# Designing an antibody Fv against a gammaproteobacterial cytoplasmic protein

A methionine, flanked in its helix by a glycine and a leucine, was the most distinctive residue of the site. It lay on a mostly helical surface that mixed hydrophobic and charged side chains. The target was a cytoplasmic protein from Gammaproteobacteria, or possibly one domain of it, and the binder was an antibody Fv. Every structure and outcome here came from computation, with no assay behind it.

Target sequence: MNQQELLEAINQTMPFGKYKGRKLLDLPEPYLVWFHRQGFPDSKLGRQLALMYEVKLNGLEGMLRQGLKD

Starting binder: VH: EVQLVESGGGLVQPGGSLRLSCAASGFTYDSLSTHWVRQAPGKGLEWVAVIHTYLGLTAYADSVKGRFTISADTSKNTAYLQMNSLRAEDTAVYYCARISRSSKGALGYWGQGTLVTVSS VL: DIQMTQSPSSLSASVGDRVTITCRASQDISDKLAWYQQKPGKAPKLLIYSASSLQSGVPSRFSGSGSGTDFTLTISSLQPEDFATYYCQQKYLVPWTFGQGTKVEIK

Backbone model:
């Protein structure tokens, strides 16, 4: 996976659901766990959600926050 | 049994190099990030570096950037800290640690530490 | 970098005492704080994660509270095995800095 994909994923916002408008990096871990159990959507957003699941699983948000844009 | 074992510490002159190893065993999930944390004699803890091989992420404390390199060999379940251009202030016990998934990335697993002494 | 300042730097207490240690962050770190215990010659041991969540296997006399910039570790009734140095660590932004430590000694 490349750094550009990860930087893009953390700056994506959730386009629907309970957390619409929230940066993917800031989605609650239980919400990402729910997606993991159901299967992430077969889409760019779904792959981005899967990346955030792995980031949350490892507590790596603190490495990535500095790349967040307003 | 989960275990982390550091090795490679020793006495080195300023400007010298050492490579530390952190051998892991007993982990059922091997995509956990591995950290190095050091403690100078009589002092507190200082975070040094992290690697996550699956995500391809590394990061370093400013005090070691450009001099230290963290790496891993997943086939050997071992992480490494290559330390170059060593200074007296790098003298410390170096711990490797891994995050605990159930504790949201806090450092749940620690090795025993290996001592690095940088002295003329 | 986020600076973490612990208070006090050391304290003396008796078995059975309630002990309170504070940790202050130089900026808002949400609940991204962990507490560790370290005994002489040993590696640190995780006590509390996410400011207030008790790590598995840690006695319930340990508790954590706070969010934002001000955090507290409390030992409700100090036991002989609790004489150690305690560190906070923020996990909000790299570098993931520790506080300077608080040494808890027997009175």
């Amino acid at each position: 996976m490349n750094q550009q994909e990860l930087l893009e994923a953390i700056n994506q916002t959730m386009p629907f659901g309970k957390y619409k408008g929230r940066k993917l990096l800031d989605l609650p871990e239980p919400y990402l766990v729910w997606f993991h159990r159901q299967g992430f959507p077969d889409s760019k957003l779904g792959r981005q959600l899967a990346l955030m699941y792995e980031v949350k699983l490892n507590g790596l948000e603190g490495m990535l926050r500095q790349g967040l844009k307003d | 049994e989960v275990q982390l074992v550091e090795s490679g510490g020793g006495l080195v002159q300023p400007g010298g190099s050492l490579r530390l190893s952190c051998a892991a065993s007993g982990f059922t999930y091997d995509s956990l990030s591995t950290h190095w944390v050091r403690q100078a004699p009589g002092k507190g803890l200082e975070w040094v570096a992290v690697i996550h091989t699956y995500l391809g992420l590394t990061a370093y404390a400013d005090s070691v950037k450009g001099r230290f390199t963290i790496s891993a060999d997943t086939s050997k379940n071992t992480a490494y800290l290559q330390m170059n251009s060593l200074r007296a202030e790098d003298t410390a016990v170096y711990y490797c640690a891994r995050i605990s998934r159930s504790s949201k990335g806090a450092l749940g697993y620690w090795g025993q530490g290996t001592l690095v002494t940088v002295s003329s | 970098d986020i600076q973490m300042t612990q208070s006090p730097s050391s304290l003396s207490a008796s078995v059975g005492d309630r002990v309170t240690i504070t940790c202050r962050a130089s900026q808002d770190i949400s609940d991204k704080l962990a507490w560790y215990q370290q005994k002489p010659g040993k590696a640190p041991k995780l006590l509390i994660y996410s400011a207030s969540s008790l790590q598995s296997g840690v006695p319930s006399r340990f508790s954590g509270s706070g969010s934002g910039t001000d955090f507290t570790l409390t030992i409700s009734s100090l036991q002989p095995e609790d004489f150690a140095t305690y560190y906070c660590q923020q996990k909000y932004l790299v570098p993931w800095t520790f506080g300077q430590g608080t040494k808890v000694e027997i009175k």

H: and L: mark the binder's heavy and light chains, each numbered sequentially, and residues without a prefix belong to the target. At the start, the heavy chain hydrogen-bonded to Glu54 and Asn58 and covered a hydrophobic patch of Leu6, Leu60, Met63 and Leu64. CDR-L3 lay along Gly62, Met63 and Arg65. Each trial was built on the running best and compared with it.

## Trial 1: H:Tyr29Phe

This replacement left the ranking about the same. The CDR-H1 tyrosine had hydrogen-bonded to Glu54, whereas phenylalanine, lacking the hydroxyl, made no lasting contact. That bond apparently contributed little, and the starting design stayed.

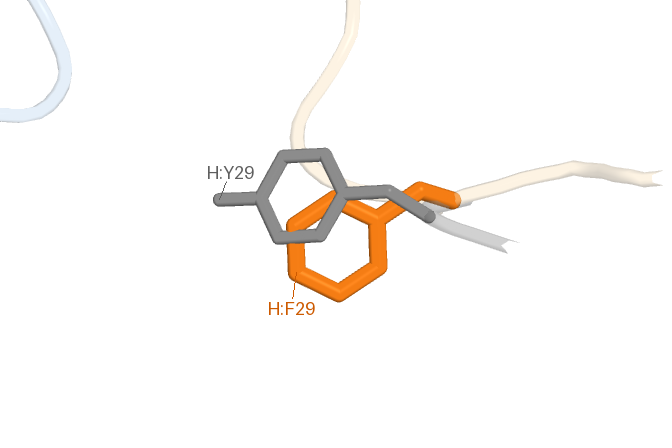
H:Tyr29Phe with the old binder laid onto the new pose and no target residue near enough to draw; close-ups show old side chains gray, new ones orange and the target blue. These views use one predicted model apiece and draw its polar contacts as dashes; only those that persist from model to model count as bonds in the text.

## Trial 2: H:Leu55Arg + H:Arg101Trp

The pair ranked worse. H:Leu55 in CDR-H2 had rested against Glu54 and Val55, and H:Arg101 in CDR-H3 against Leu57. The model could not place the variant reliably, so its contacts were unknown. Either the new charge or the bulky ring may have fitted poorly.

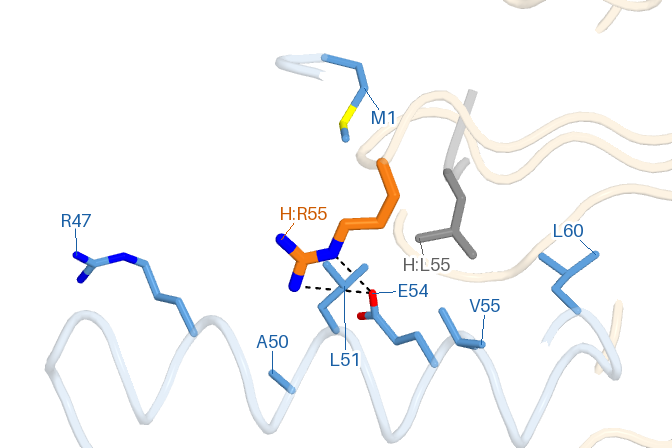
H:Leu55Arg with Met1, Arg47, Leu51, Glu54, Val55 and Leu60.

## Trial 3: L:Lys32Glu + L:Trp96Phe

Predicted binding was stronger. The CDR-L1 lysine had made no lasting contact, while glutamate formed a salt bridge with Arg65. In CDR-L3, the smaller phenylalanine kept tryptophan's contacts with Gly62 and Met63 but gave up Leu60, which H:Leu55 picked up in place of Val55. Charge complementarity was a plausible cause, though neither replacement was tested alone. Both entered the running best.

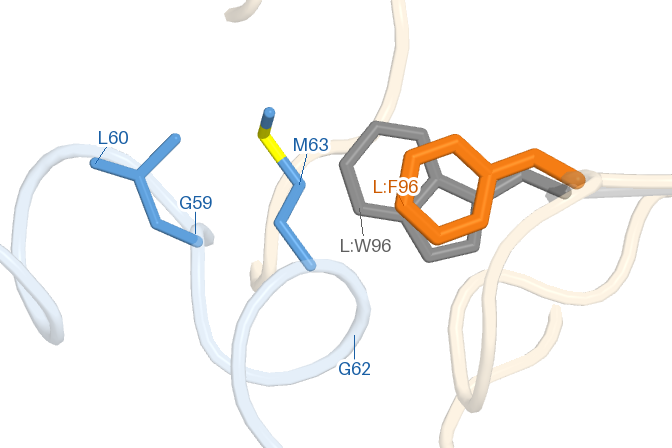
L:Trp96Phe with Gly59, Leu60, Gly62 and Met63.

## Trial 4: H:Tyr54Val + H:Ser102Ile + L:Phe96His

The predicted effect was negative. In CDR-H2, the shorter valine lost tyrosine's packing against Glu54. In CDR-H3, isoleucine could not reproduce serine's hydrogen bond to Glu29. Histidine only grazed Gly62 and Met63, where phenylalanine had sat closely. With contacts thinning at all three positions, no single cause stood out.

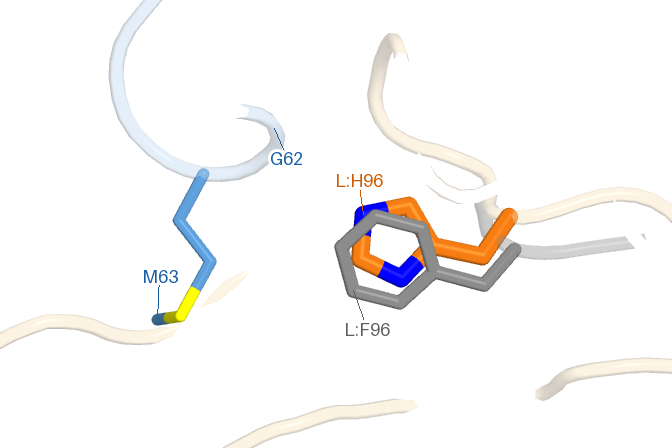
L:Phe96His with Gly62 and Met63.

## Trial 5: H:Ser31Asp

This design came out ahead in the prediction and became the running best. The CDR-H1 serine had by now only brushed Asn58. Aspartate sat close to Glu54, a pairing of like charges that is normally unfavorable, and H:Leu55 lost Leu60. The contacts did not explain the gain.

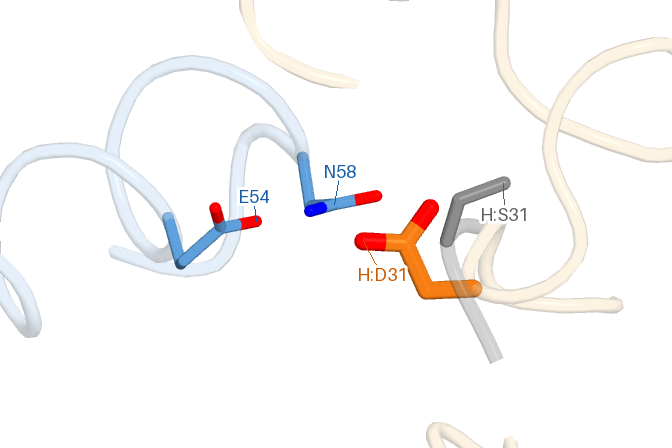
H:Ser31Asp with Glu54 and Asn58.

## Trial 6: H:Ser100Asn

By the model, this variant was less likely to bind. Serine had made slight contact with Leu57, and asparagine made no lasting contact. Nearby, H:Ser102 lost its hydrogen bonds to Glu29 and the Leu57 backbone, and H:His52 left Asn58. The larger residue may have disturbed CDR-H3, and new contacts, including a salt bridge from H:Lys104 to Glu29, did not compensate.

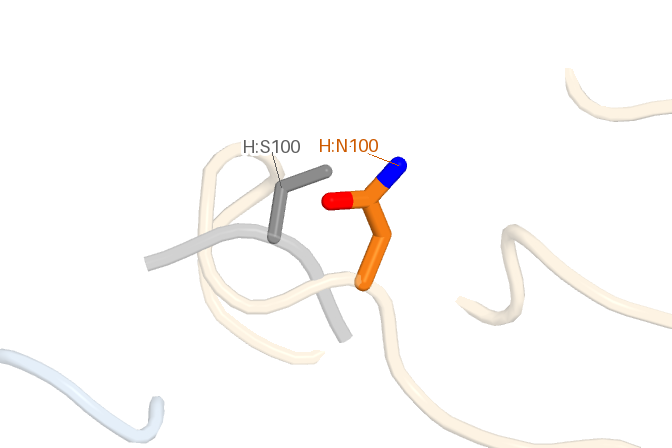
H:Ser100Asn, with no target residue near enough to draw.

## Trial 7: H:Asp31Ile + H:Ile99Gln + H:Lys104His

Predicted binding was far weaker. H:Ile31 removed the like-charge pairing but only brushed Asn58. In CDR-H3, H:Gln99 traded packing on Asn58 for a hydrogen bond to its backbone. H:His104 grazed Glu29, Lys56, Leu57 and Gly59, where lysine had grazed only Gly59. H:Ser102 again lost both hydrogen bonds. Undoing the previously helpful aspartate may have accounted for part of the drop.

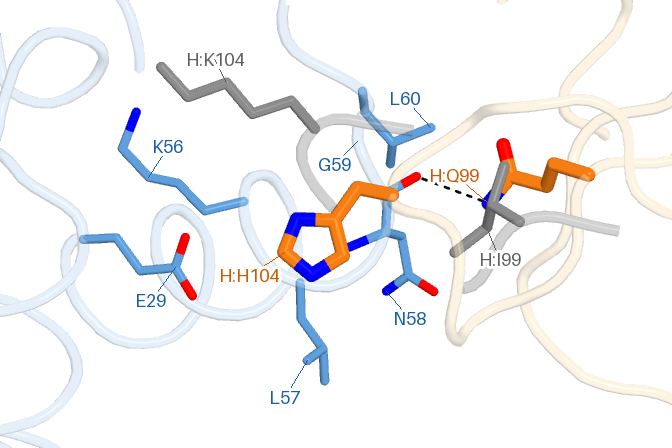
H:Ile99Gln + H:Lys104His with Glu29 and Lys56 through Leu60.

## Trial 8: H:His52Asn + H:Gly105Ser

The combination came out behind in the prediction. The CDR-H2 histidine had packed against Asn58 and Leu60; asparagine kept Leu60 and hydrogen-bonded to Asn58. In CDR-H3, serine pressed on Gly59, which glycine had only brushed. Despite several gains elsewhere, H:Ser102 lost both hydrogen bonds. Adding a side chain at the glycine may have reshaped the loop, but that replacement was not isolated.

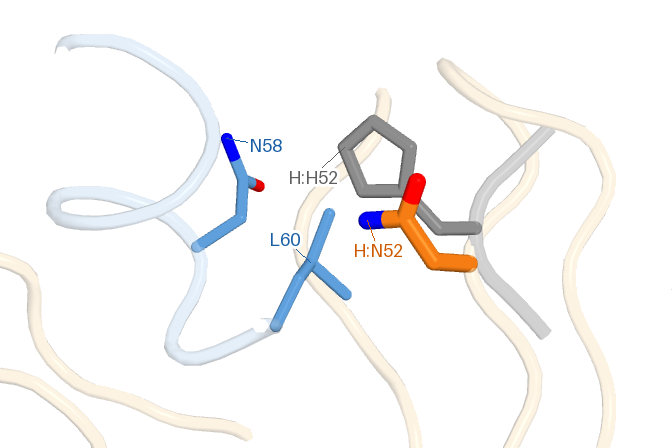
H:His52Asn with Asn58 and Leu60.

## Trial 9: H:Ser102Thr + L:Glu32Gln + L:Leu93Pro

These replacements ranked far worse. Threonine lost serine's bonds to Glu29 and Leu57, neutral glutamine gave up the Arg65 salt bridge, and the CDR-L3 proline met Gly62 where leucine had met Gln66. The binder shifted, gaining bonds from H:Ser33 to Asn58 while L:Tyr92 left Arg65 and H:Val50 left Met63. Losing the hold on Arg65 plausibly contributed.

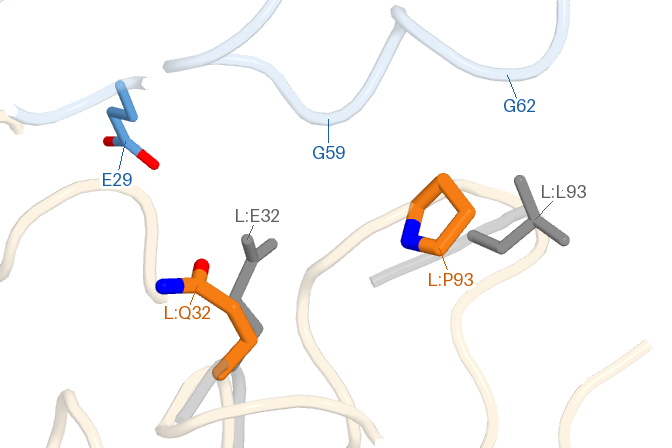
L:Leu93Pro + L:Glu32Gln with Glu29, Gly59 and Gly62, the old binder laid onto the new pose.

## Trial 10: H:Ser33Gly + H:Leu57Thr + L:Lys91Gly

The predicted effect was strongly negative. H:Leu57 in CDR-H2 had covered Leu6, Met63 and Leu64. H:Ser33 in CDR-H1 had lightly touched Asn58 and Leu60, and L:Lys91 in CDR-L3 had done the same at Gly62 and Arg65. No dependable pose emerged. Two new glycines could have loosened the loops, but the cause remained uncertain.

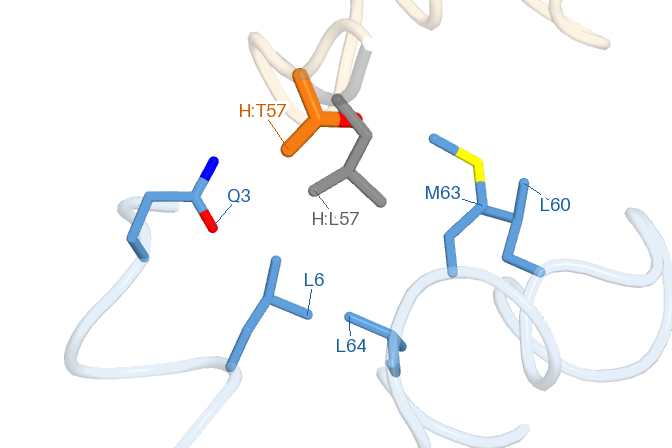
H:Leu57Thr with Gln3, Leu6, Leu60, Met63 and Leu64, the variant laid onto the earlier pose.

## Trial 11: H:Ser33Asn

Asparagine made binding less likely, by the model. Serine's light contacts with Asn58 and Leu60 became equally light ones with Leu60 and Met63. Although other contacts formed, H:His52 moved from Asn58 to Met63 and H:Arg101 left Leu57. The larger side chain may have displaced its neighbors.

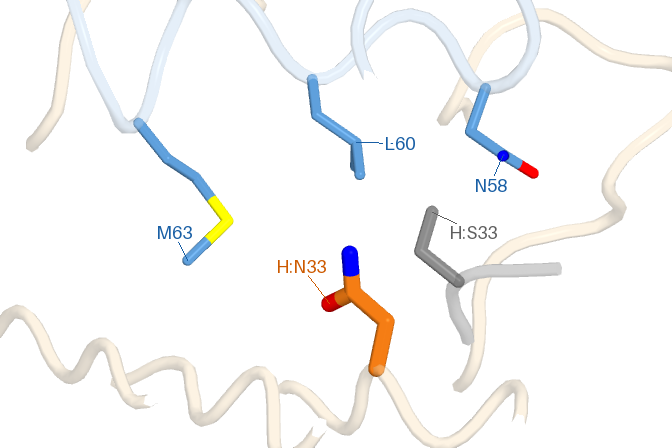
H:Ser33Asn with Asn58, Leu60 and Met63.

## Trial 12: H:His52Asn + H:Ile99Thr + H:Leu107Met

This set ranked better, and all three replacements were carried forward. H:Asn52 now lay against Met63, whereas histidine had met Asn58 and Leu60. H:Thr99 gave up isoleucine's contact with Asn58, and position 107 of CDR-H3 had no lasting contact before or after. H:Leu55 gained Leu60 and Leu64, and H:Tyr54 gained Glu54, while H:Leu57 lost Leu64, H:Arg101 lost Leu57 and H:Ser102 lost Glu29.

Better seating of CDR-H2 on the hydrophobic patch may have helped. Since H:His52Asn had also appeared in the lower-ranked trial 8, it could not be credited alone.

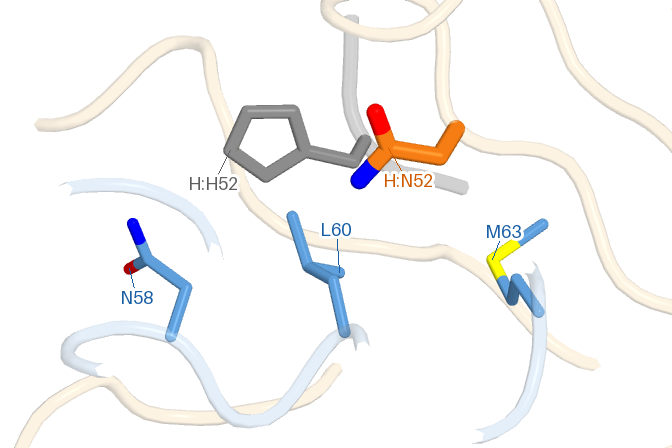
H:His52Asn with Asn58, Leu60 and Met63.

## Trial 13: H:Leu55Gly + H:Thr58Arg

Predicted binding weakened. H:Leu55 had nestled among Leu6, Leu60 and Leu64, whereas glycine only skimmed the target's N-terminal residues. Also in CDR-H2, arginine kept threonine's faint contact with Met63 and added another with Gln66. Lost hydrophobic packing was the likelier cause, even though H:Leu57 regained Leu64 and H:Tyr54 reached Met1.

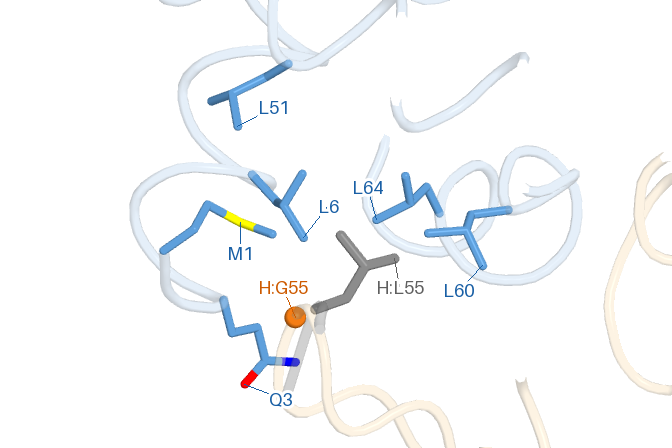
H:Leu55Gly with Met1, Gln3, Leu6, Leu51, Leu60 and Leu64.

## Trial 14: H:Leu57Asp

The predicted effect was neutral, and the running best stood. Aspartate kept leucine's contact with Met63 but lost Leu6. Tolerance of a charge suggested that this position lay at the rim of the patch, at least with H:Leu55 covering the leucines.

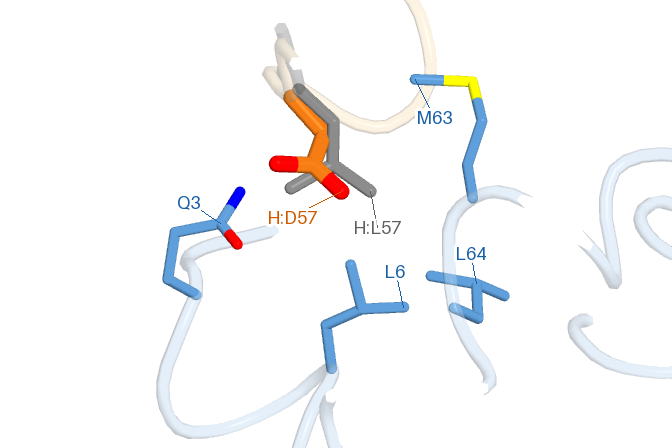
H:Leu57Asp with Gln3, Leu6, Met63 and Leu64.

## Trial 15: H:Lys104Phe

Phenylalanine came out behind in the prediction. Lysine had by this stage formed a salt bridge with Glu29, and the ring instead leaned against Glu29 and Leu57. Nonpolar contact was probably a poor substitute for a charged partner beside that carboxylate.

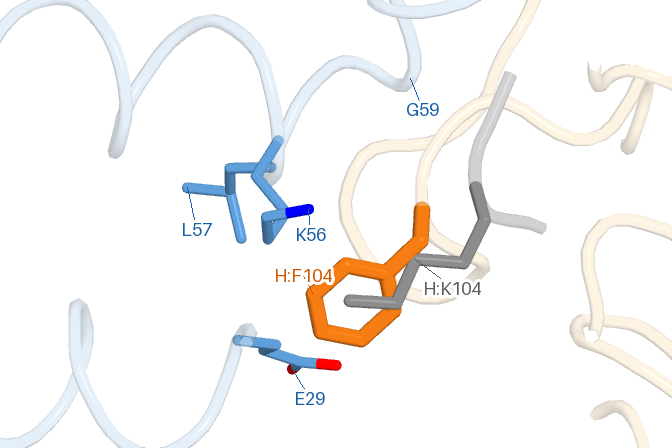
H:Lys104Phe with Glu29, Lys56, Leu57 and Gly59.

## Trial 16: H:Leu32Pro + H:Gly56Asp + L:Phe96His

The ranking hardly moved, so these replacements were not kept. The CDR-H1 proline lost leucine's faint contact with Asn58. In CDR-H2, aspartate made a backbone hydrogen bond with Gln3, where glycine had no lasting contact. Histidine held Gly62 but lost Met63, while L:Lys91 and L:Val94 gained hydrogen bonds to Gly59 and Gln66. Gains and losses may have cancelled.

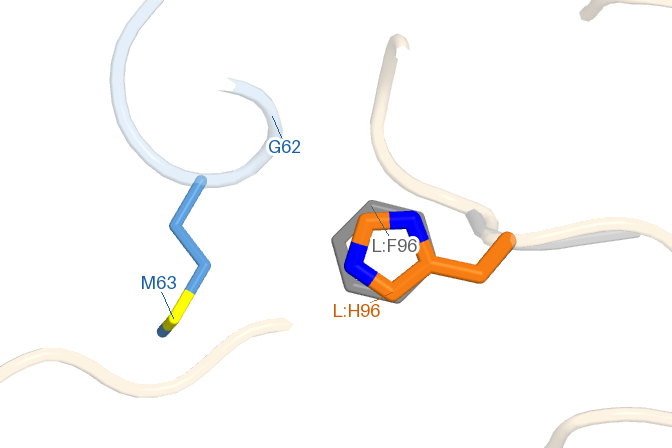
L:Phe96His with Gly62 and Met63.

## Trial 17: L:Tyr92Val

Valine ranked worse. Like tyrosine, it packed against Arg65 and made a backbone hydrogen bond with it, so the contacts gave no explanation. An aromatic ring may offer arginine a broader surface than valine can.

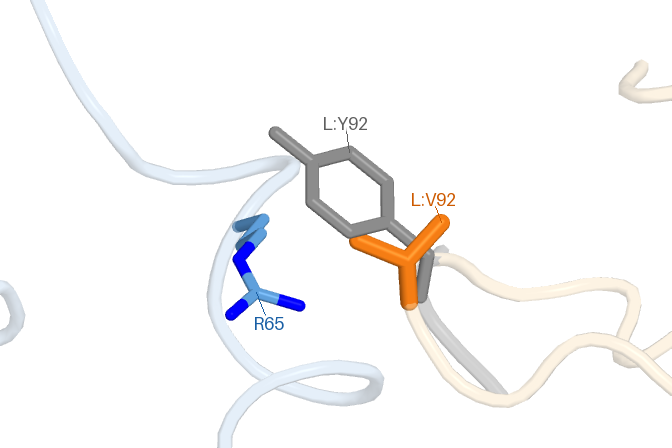
L:Tyr92Val with Arg65.

## The overall best

The design from trial 12 was the overall best. It ranked far better than the start and had a confidently predicted interface. It carried H:Ser31Asp + H:His52Asn + H:Ile99Thr + H:Leu107Met + L:Lys32Glu + L:Trp96Phe.

Final binder: VH: EVQLVESGGGLVQPGGSLRLSCAASGFTYDDLSTHWVRQAPGKGLEWVAVINTYLGLTAYADSVKGRFTISADTSKNTAYLQMNSLRAEDTAVYYCARTSRSSKGAMGYWGQGTLVTVSS VL: DIQMTQSPSSLSASVGDRVTITCRASQDISDELAWYQQKPGKAPKLLIYSASSLQSGVPSRFSGSGSGTDFTLTISSLQPEDFATYYCQQKYLVPFTFGQGTKVEIK

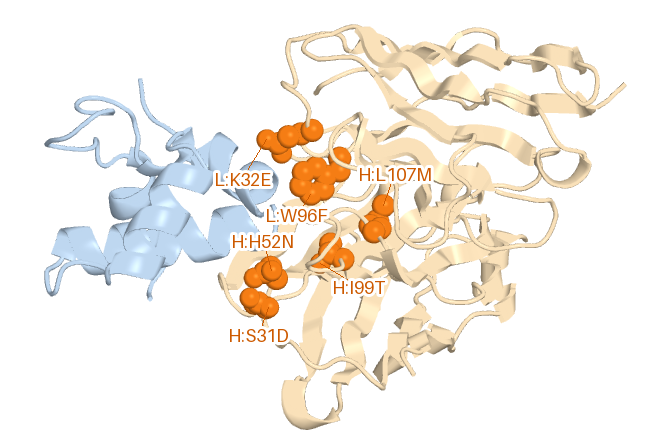
The final complex, with the target pale blue, the binder pale orange and side chains that differ from the start as orange spheres.

## What this target wants from a binder

The predictions favored hydrophobic cover for Leu6, Leu60 and Leu64, supplied by H:Leu55. Met63 was surrounded by H:Val50, H:Asn52, H:Leu57, L:Val94 and L:Phe96, although H:Leu57 and L:Phe96 could be exchanged in some settings.

They also favored complementary charges: an acid at L:32 for Arg65, alongside the aromatic L:Tyr92, and a base at H:104 for Glu29. In the final model, H:Arg101 paired with Glu54 and H:Tyr54 packed against it. Asn58 formed hydrogen bonds with H:Arg101, H:Asp31 and the H:Gly105 backbone. That aspartate was preferred to serine despite the nearby Glu54.

Single replacements argued against enlarging H:Ser33 or H:Ser100 to asparagine, putting phenylalanine at H:104, or shrinking L:Tyr92 to valine. Removing H:Leu55 or neutralizing L:Glu32 also looked unfavorable, though both were tested only alongside other replacements.